Researcher: The surface this binder covers is mostly β-strand, with an adjoining loop and the edge of a helix. It belongs to the conjugal transfer protein TrbH from Luteibacter yeojuensis.

Target sequence: MSVRWLALATTLGVAACSPVKQPARSVADGDPLRTAVVTDIVETMIAMYAPGVTPLAPARAMGGPFETALLGALRGRGYDVLITPGRGAAFDCHVDVLEGPVYRVVVSVGDSRLSRLWVVKGGEAYAGGAWAYRE

Starting minibinder, 71 residues: MKFTIDINKEELKKLMELMGFDDSEEDELLKVLKLAVKHYIEETGKKEPSKVTFSDLKGNEQSVKFHVEEN

Predicted complex (target, then binder):
Amino acid sequence: MSVRWLALATTLGVAACSPVKQPARSVADGDPLRTAVVTDIVETMIAMYAPGVTPLAPARAMGGPFETALLGALRGRGYDVLITPGRGAAFDCHVDVLEGPVYRVVVSVGDSRLSRLWVVKGGEAYAGGAWAYRE
Amino acid sequence: MKFTIDINKEELKKLMELMGFDDSEEDELLKVLKLAVKHYIEETGKKEPSKVTFSDLKGNEQSVKFHVEEN
Repeated sequence: MSVRWLALATTLGVAACSPVKQPARSVADGDPLRTAVVTDIVETMIAMYAPGVTPLAPARAMGGPFETALLGALRGRGYDVLITPGRGAAFDCHVDVLEGPVYRVVVSVGDSRLSRLWVVKGGEAYAGGAWAYRE
Repeated sequence: MKFTIDINKEELKKLMELMGFDDSEEDELLKVLKLAVKHYIEETGKKEPSKVTFSDLKGNEQSVKFHVEEN
């Protein structure tokens, strides 16, 4: 028995929800989401960008607890993360709140964009879909 | 753009159990599913056949299929 009743509810509610406000830094600074997201980003980047040949140039000041953990993890896996803007792939990461427990992680490397949803429920983090890649 | 989420009651129950939603939170989970499918379609441009997979940190997964309406 197909659950077409779910389809009716979801298709009628397809209003686009843009990121409106970002408490994401404080949530991303929380240990369960921060650790999960940092680990996920690093593993995904290793699969797509060889550490030894892809120096990373932060596109903005990245000094918050989430950013510090992420850059440290990338360096620990062999990335040359430049201290100042330089001749690396431009690198940026944002964690946006979308609606309630849903967060969007966006990673930019050069001209490429990677994004993934994360859901926080009951103090636990869940990845919501594969990483979406776009050039 | 319109899409249909194809999930049966057993799959929905498994997803609720995976992500810690109780029976009173079914509508909240449906909103999460809608956002995840919309995000996938918008970010990848892919339409068919497609699924969104939710996973916990222990590696347990549950997938949800969807279909993009052509009209």

How do they fit together?

Modeller: The binder's second helix lies across the target's strands, its second strand pairs with the backbone of target A127 and G129, and its first helix reaches target V119 and Y126. All structures and binding effects here are computed, not measured. Each step mutates the incumbent, the best binder so far.

Researcher: What happens with L35N, F54Y and D56E together?

Modeller: They give a large predicted loss. In the starting binder, L35 rests against target E99 and V102, F54 against target G128, and D56 against target Y126. The variant cannot be placed reliably, and with three interface positions changing at once, no single mutation takes the blame.

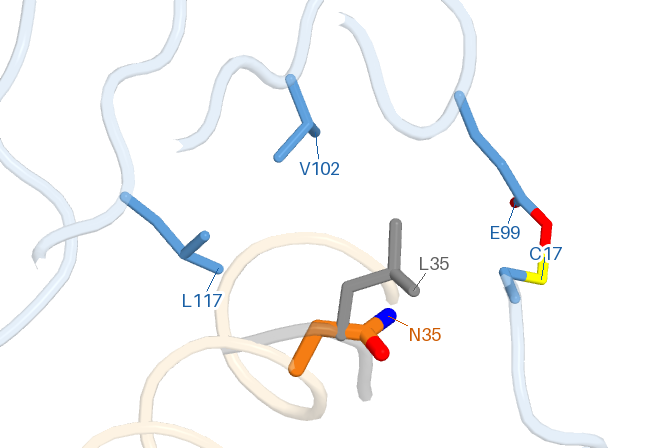
L35N, overlaid on the earlier pose near target E99, V102 and L117, with the old side chain gray, the new one orange and target residues blue. In every panel, a dashed line is a polar contact in that particular model; a bond that most other predictions lack is treated as absent in the text.

Researcher: And L30P, in the second helix?

Modeller: It is predicted to bind more weakly. Binder L30 has no consistent target contact, yet the variant's pose becomes uncertain. Proline lacks the backbone NH that a helix needs, so it probably distorts a segment carrying much of the interface.

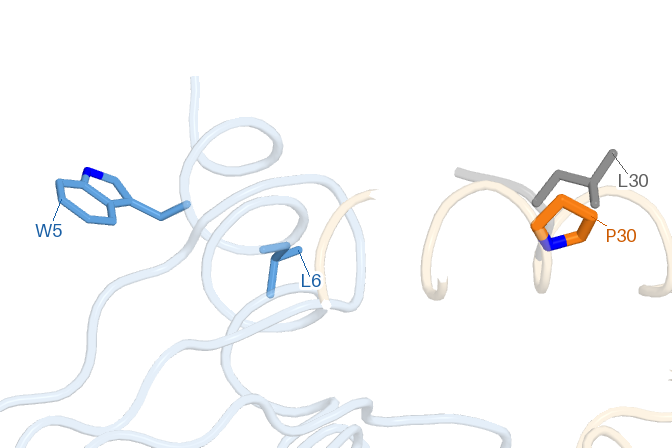
L30P, with target W5 and L6.

Researcher: What about L12W, H39M and E43N?

Modeller: The predicted loss is large. Binder H39 lies against target R104, S115, R116 and L117 and hydrogen-bonds to that serine. Binder E43 bonds to the same serine and forms a salt bridge with target R113. The variant has no dependable pose. Losing this polar network is a plausible cause, though a bulky tryptophan at binder position 12, outside the interface, might also upset the fold.

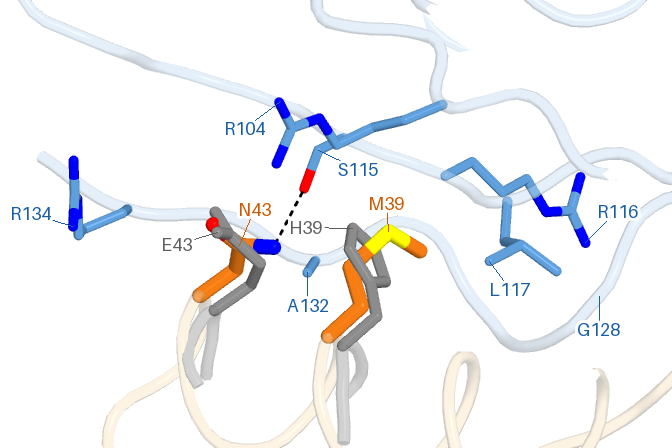
H39M and E43N, near target R104, S115, R116 and L117.

Researcher: What does E25K do?

Modeller: It is predicted to bind far more weakly. Binder E25 reaches from a loop to form a salt bridge with target K121. Lysine would set two positive charges together, which may be why no clear binding mode emerges.

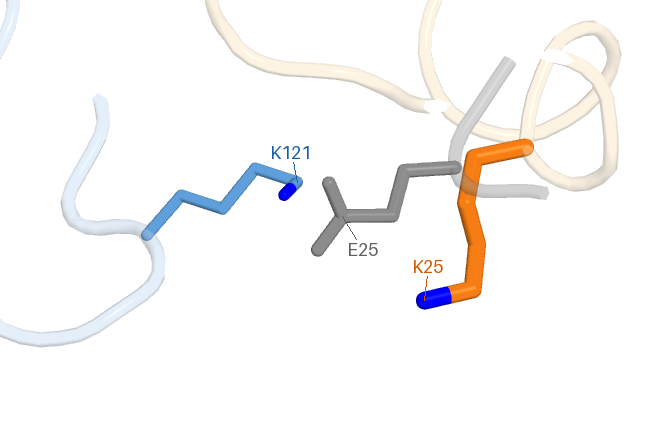
E25K, with target K121.

Researcher: How about F3Y, I5L and M19Q?

Modeller: A large predicted loss follows, with the pose unresolved. Binder F3 and I5, in the first strand, make no lasting target contact, whereas M19 nestles against target V119 and Y126. A polar amide probably suits that hydrophobic patch poorly, but M19Q is not isolated here.

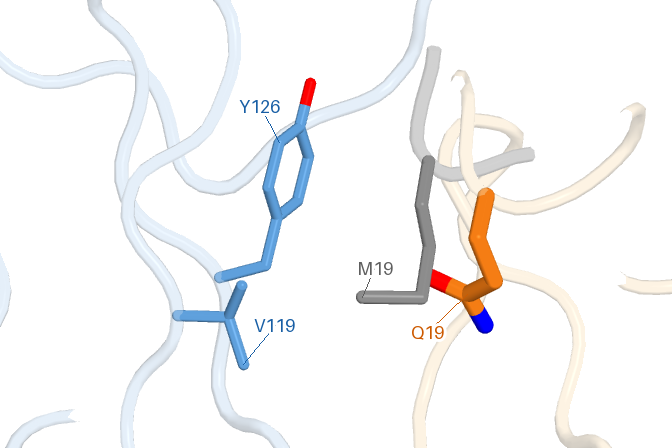
M19Q, with target V119 and Y126.

Researcher: And I5V, E43Y and T44S?

Modeller: That combination is predicted to bind more weakly. Binder Y43 lies against target V106, R113 and S115 and makes a backbone hydrogen bond with target R134, but glutamate's salt bridge and its bond to the serine are gone. Binder S44 only grazes target A132, where threonine sits snugly, and V5 stays off the interface. New contacts from binder V32 and Y40 apparently do not compensate.

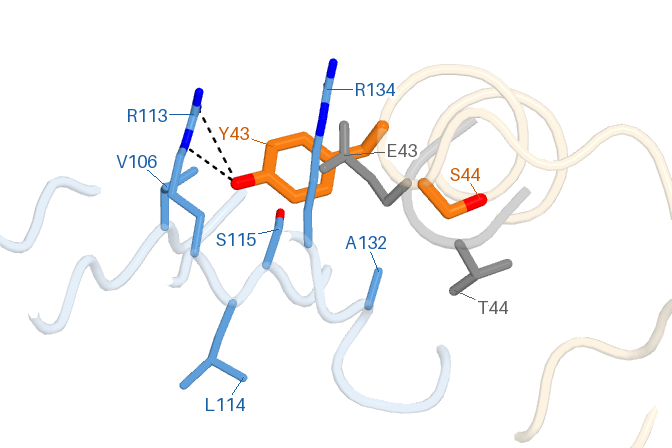
E43Y and T44S, near target V106, R113, S115, A132 and R134.

Researcher: What comes of L18F, in the first helix?

Modeller: A predicted gain, so this becomes the incumbent. Binder F18 keeps leucine's backbone hydrogen bond to target Y126 and adds packing against that tyrosine. The broad aromatic side chain likely covers surface that leucine leaves unused.

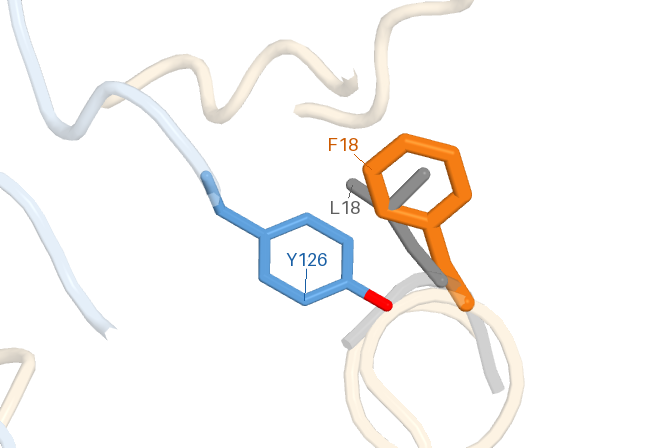
L18F, with target Y126.

Researcher: With F18 in place, what about M19W, T53I and S55M?

Modeller: Binding is predicted to be much weaker. Binder W19 still meets target V119 and Y126, and I53 and M55 keep the backbone pairing with target G129 and A127. Elsewhere, binder H39 loses touch with target R104 and R116. Added bulk may shift the binder, but the contacts hardly explain so large a drop.

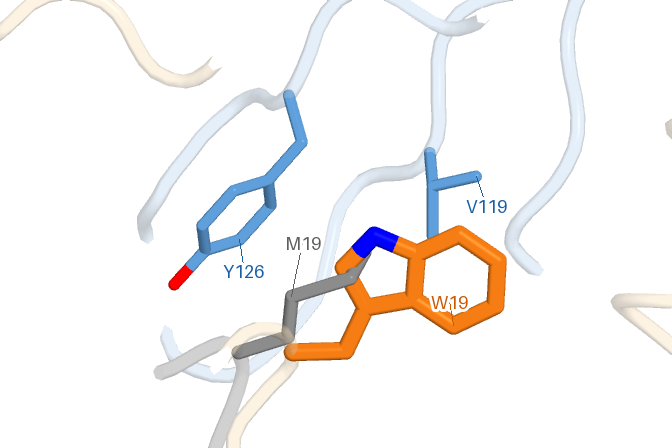
M19W, with target V119 and Y126.

Researcher: How does L57F fare?

Modeller: It brings a predicted loss. Binder L57, in the loop after the second strand, sits against target A36 and W118. Phenylalanine keeps the tryptophan contact but trades target A36 for target D40 and A127, while binder K58 gains a salt bridge with target E124. The ring may fit this corner awkwardly, despite the new contacts.

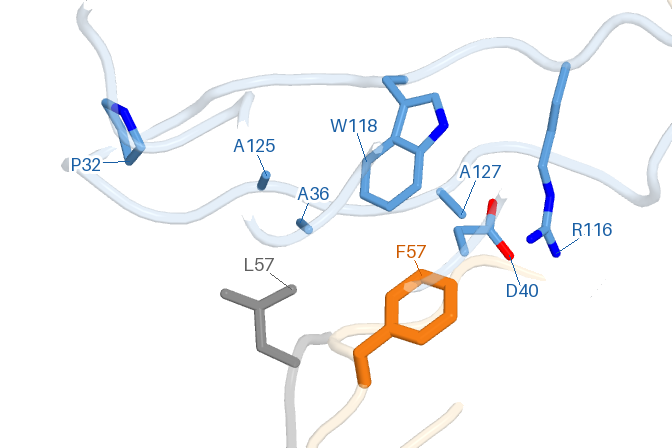
L57F, near target A36, D40, W118 and A127.

Researcher: And L35D?

Modeller: This is predicted to bind more weakly. Leucine's packing with target E99 and V102 disappears, and aspartate merely brushes target L117. It offers less hydrophobic surface and is probably repelled by target E99.

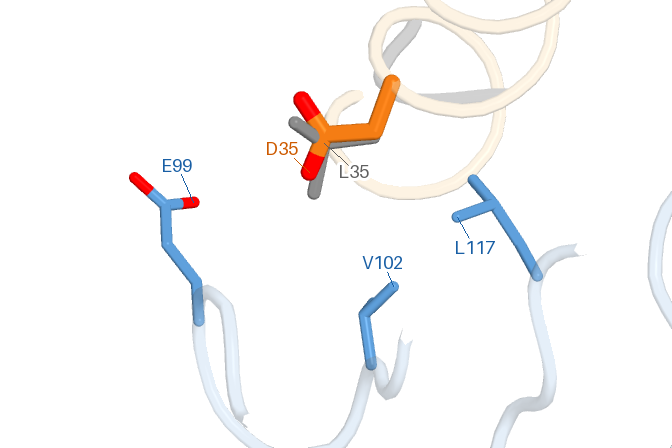
L35D, with target E99, V102 and L117.

Researcher: What is the effect of E43L?

Modeller: A predicted loss. Leucine preserves the contact that the incumbent's E43 makes with target A132, but it can neither pair with target R113 nor hydrogen-bond to target S115. Packing alone seems insufficient here.

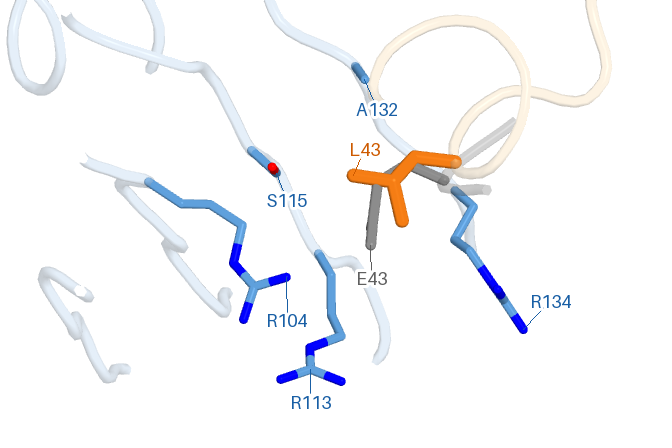
E43L, near target R113, S115, A132 and R134.

Researcher: Suppose M19Q comes with F54M and D56N?

Modeller: Then the design is predicted to bind far more weakly. It has no trustworthy pose, so the new contacts are unknown. The mutations alter the partners of target V119, Y126 and G128 all at once. Both steps containing M19Q fare badly, which casts suspicion on it without proving it responsible.

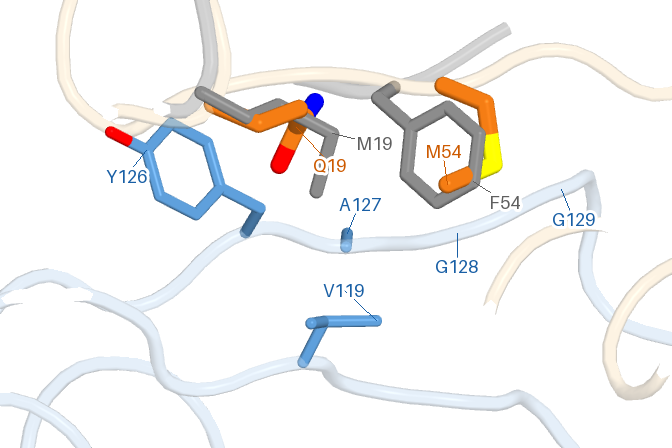
F54M and M19Q, overlaid on the earlier pose near target V119, Y126 and G128.

Researcher: What about A36V, in the binder's second helix?

Modeller: It is predicted to bind more tightly, and it joins L18F in the incumbent. Alanine scarcely reaches target L117, while valine settles against target L117 and G128. Glycine has no side chain, so valine plausibly fills a shallow hollow above it. The gain comes even though binder H39 gives up its contact with target R104.

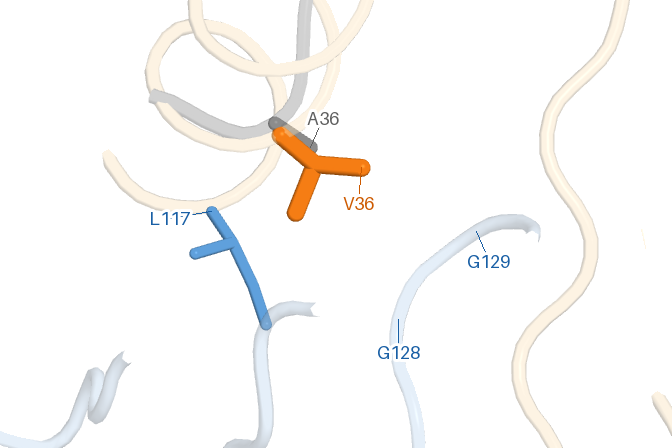
A36V, with target L117, G128 and G129.

Researcher: And E43S on that background?

Modeller: The result is a predicted loss. Binder E43 now forms salt bridges with both target R113 and R134 and touches target A132. Serine offers only a backbone hydrogen bond with target R134. Binder V32 and E42 pick up contacts, but the negative charge at position 43 appears to matter more.

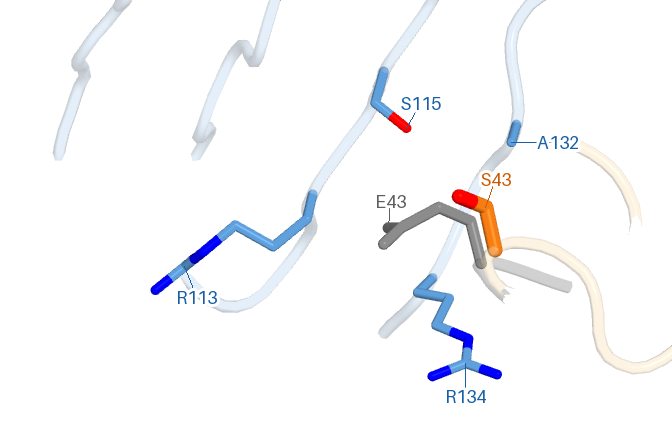
E43S, with target R113, S115, A132 and R134.

Researcher: What does D22K do?

Modeller: Predicted binding is essentially unchanged, and the incumbent stays. Neither residue at this loop position holds a target contact. That probably explains why reversing the charge is tolerated here, unlike at nearby binder E25.

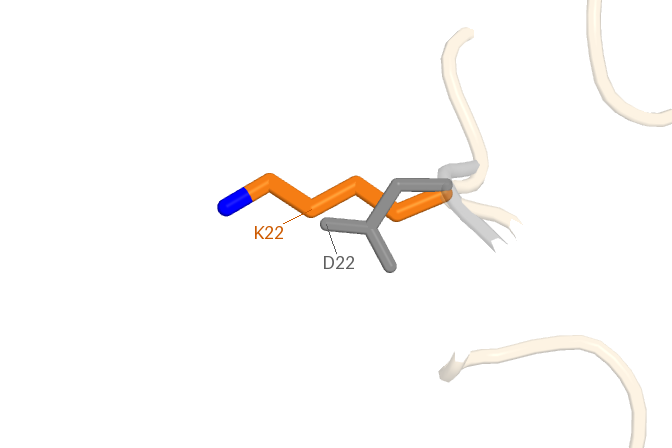
D22K, with no target residue close enough to draw.

Researcher: How about L35F?

Modeller: It produces a large predicted loss. Phenylalanine still meets target E99 but loses target V102. Hydrophobicity alone is apparently not enough, and leucine's smaller, branched shape may fit where a rigid ring cannot.

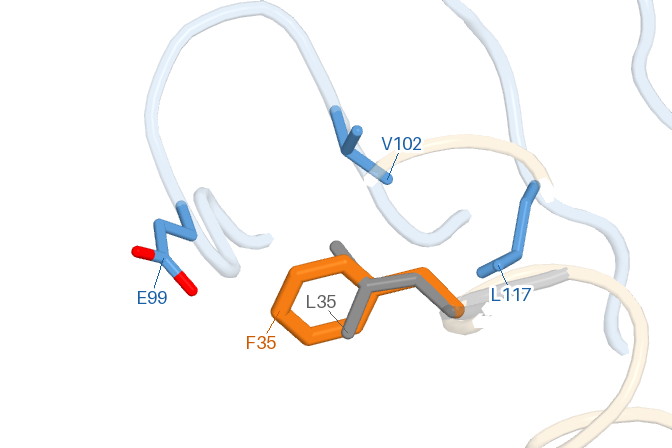
L35F, with target E99, V102 and L117.

Researcher: And L57P?

Modeller: It comes out about level in predicted binding, so the incumbent keeps leucine. Packing on target A36 and W118 gives way to glancing contacts with target A36, E124 and A125. The contacts do not explain why this costs so little.

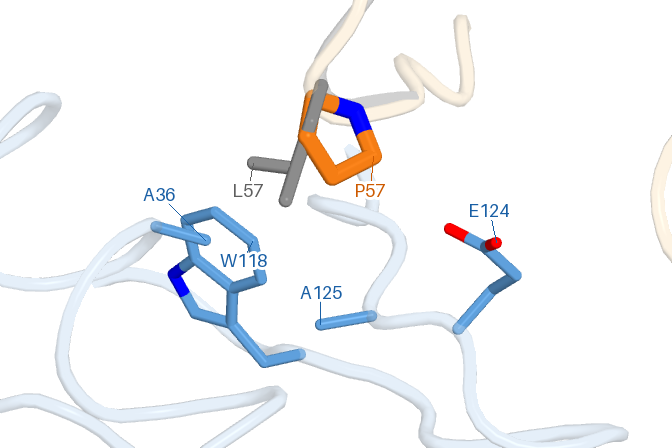
L57P, with target A36, W118, E124 and A125.

Researcher: What happens with F18M?

Modeller: There is no appreciable predicted change, and F18 stays. Methionine only skims target Y126, without the backbone hydrogen bond. The second helix's contacts also reshuffle: binder V32 moves from target V102 to V119, binder V36 moves from target L117 to V102, and binder H39 meets target L98 while losing its bond to target S115. These changes may offset one another.

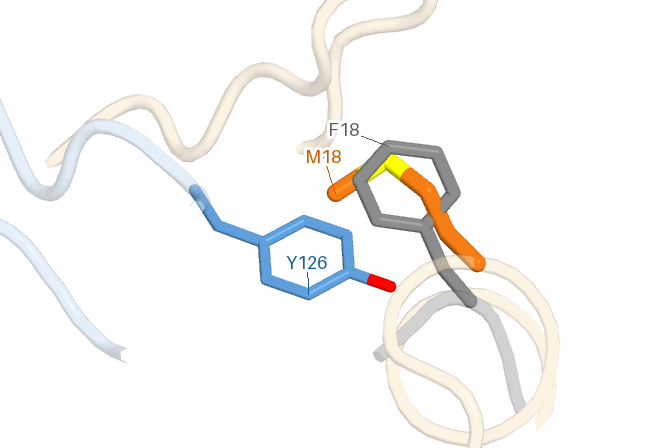
F18M, with target Y126.

Researcher: What about K31R, Y40W and L57P together?

Modeller: They yield a predicted gain, and all three enter the incumbent. Binder Y40 only brushes target A130, W131 and A132, whereas W40 rests against that last alanine. Binder P57 sits on target A36 and A125, and binder R31, like the lysine, has no regular partner. Binder V32 adds target V119, while binder F18 loses its backbone bond to target Y126. Since L57P alone is neutral, tryptophan is a plausible contributor, but no variant isolates it.

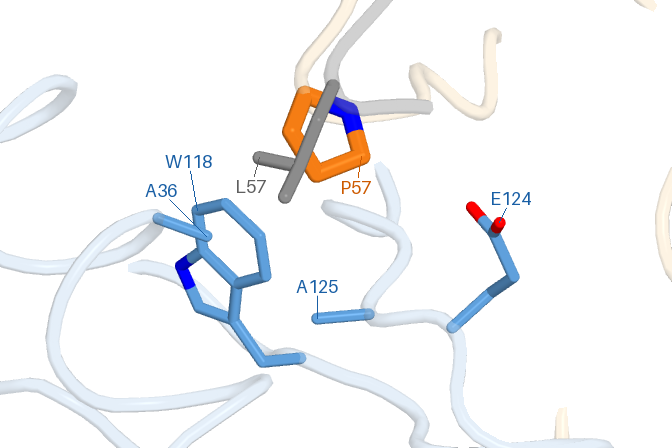
L57P in the combined variant, with target A36, W118, E124 and A125.

Researcher: Which design is best overall?

Modeller: The one carrying L18F, K31R, A36V, Y40W and L57P. It is predicted to bind far more tightly than the start, and its interface is modelled with confidence.

Final sequence: MKFTIDINKEELKKLMEFMGFDDSEEDELLRVLKLVVKHWIEETGKKEPSKVTFSDPKGNEQSVKFHVEEN

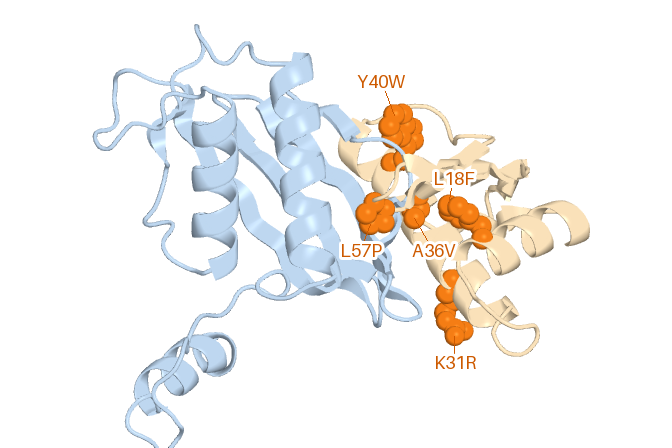
The final complex, with the target pale blue, the binder pale orange and side chains that differ from the start as orange spheres.

Researcher: So what does this target want from a binder?

Modeller: The predictions favor a closely fitted hydrophobic center. Binder V32, L35 and V36 cover target V102, L117, V119 and G128, with leucine preferred at 35 and valine over alanine at 36. Binder F18 and M19 cover target Y126, though methionine serves about as well at 18. The best design also pairs its T53 and S55 backbone with the target, keeps F54 and D56 alongside, and places W40 and T44 on target A132, although their separate contributions are unknown.

Around that center, the predictions favor complementary polar groups: glutamate at binder 25 for target K121, glutamate at binder 43 for target R113 and R134, and probably histidine at binder 39 for target S115. They disfavor reversing the charge at binder 25, removing it at 43, aspartate at 35, phenylalanine at 35 or 57, and proline within the helix at 30.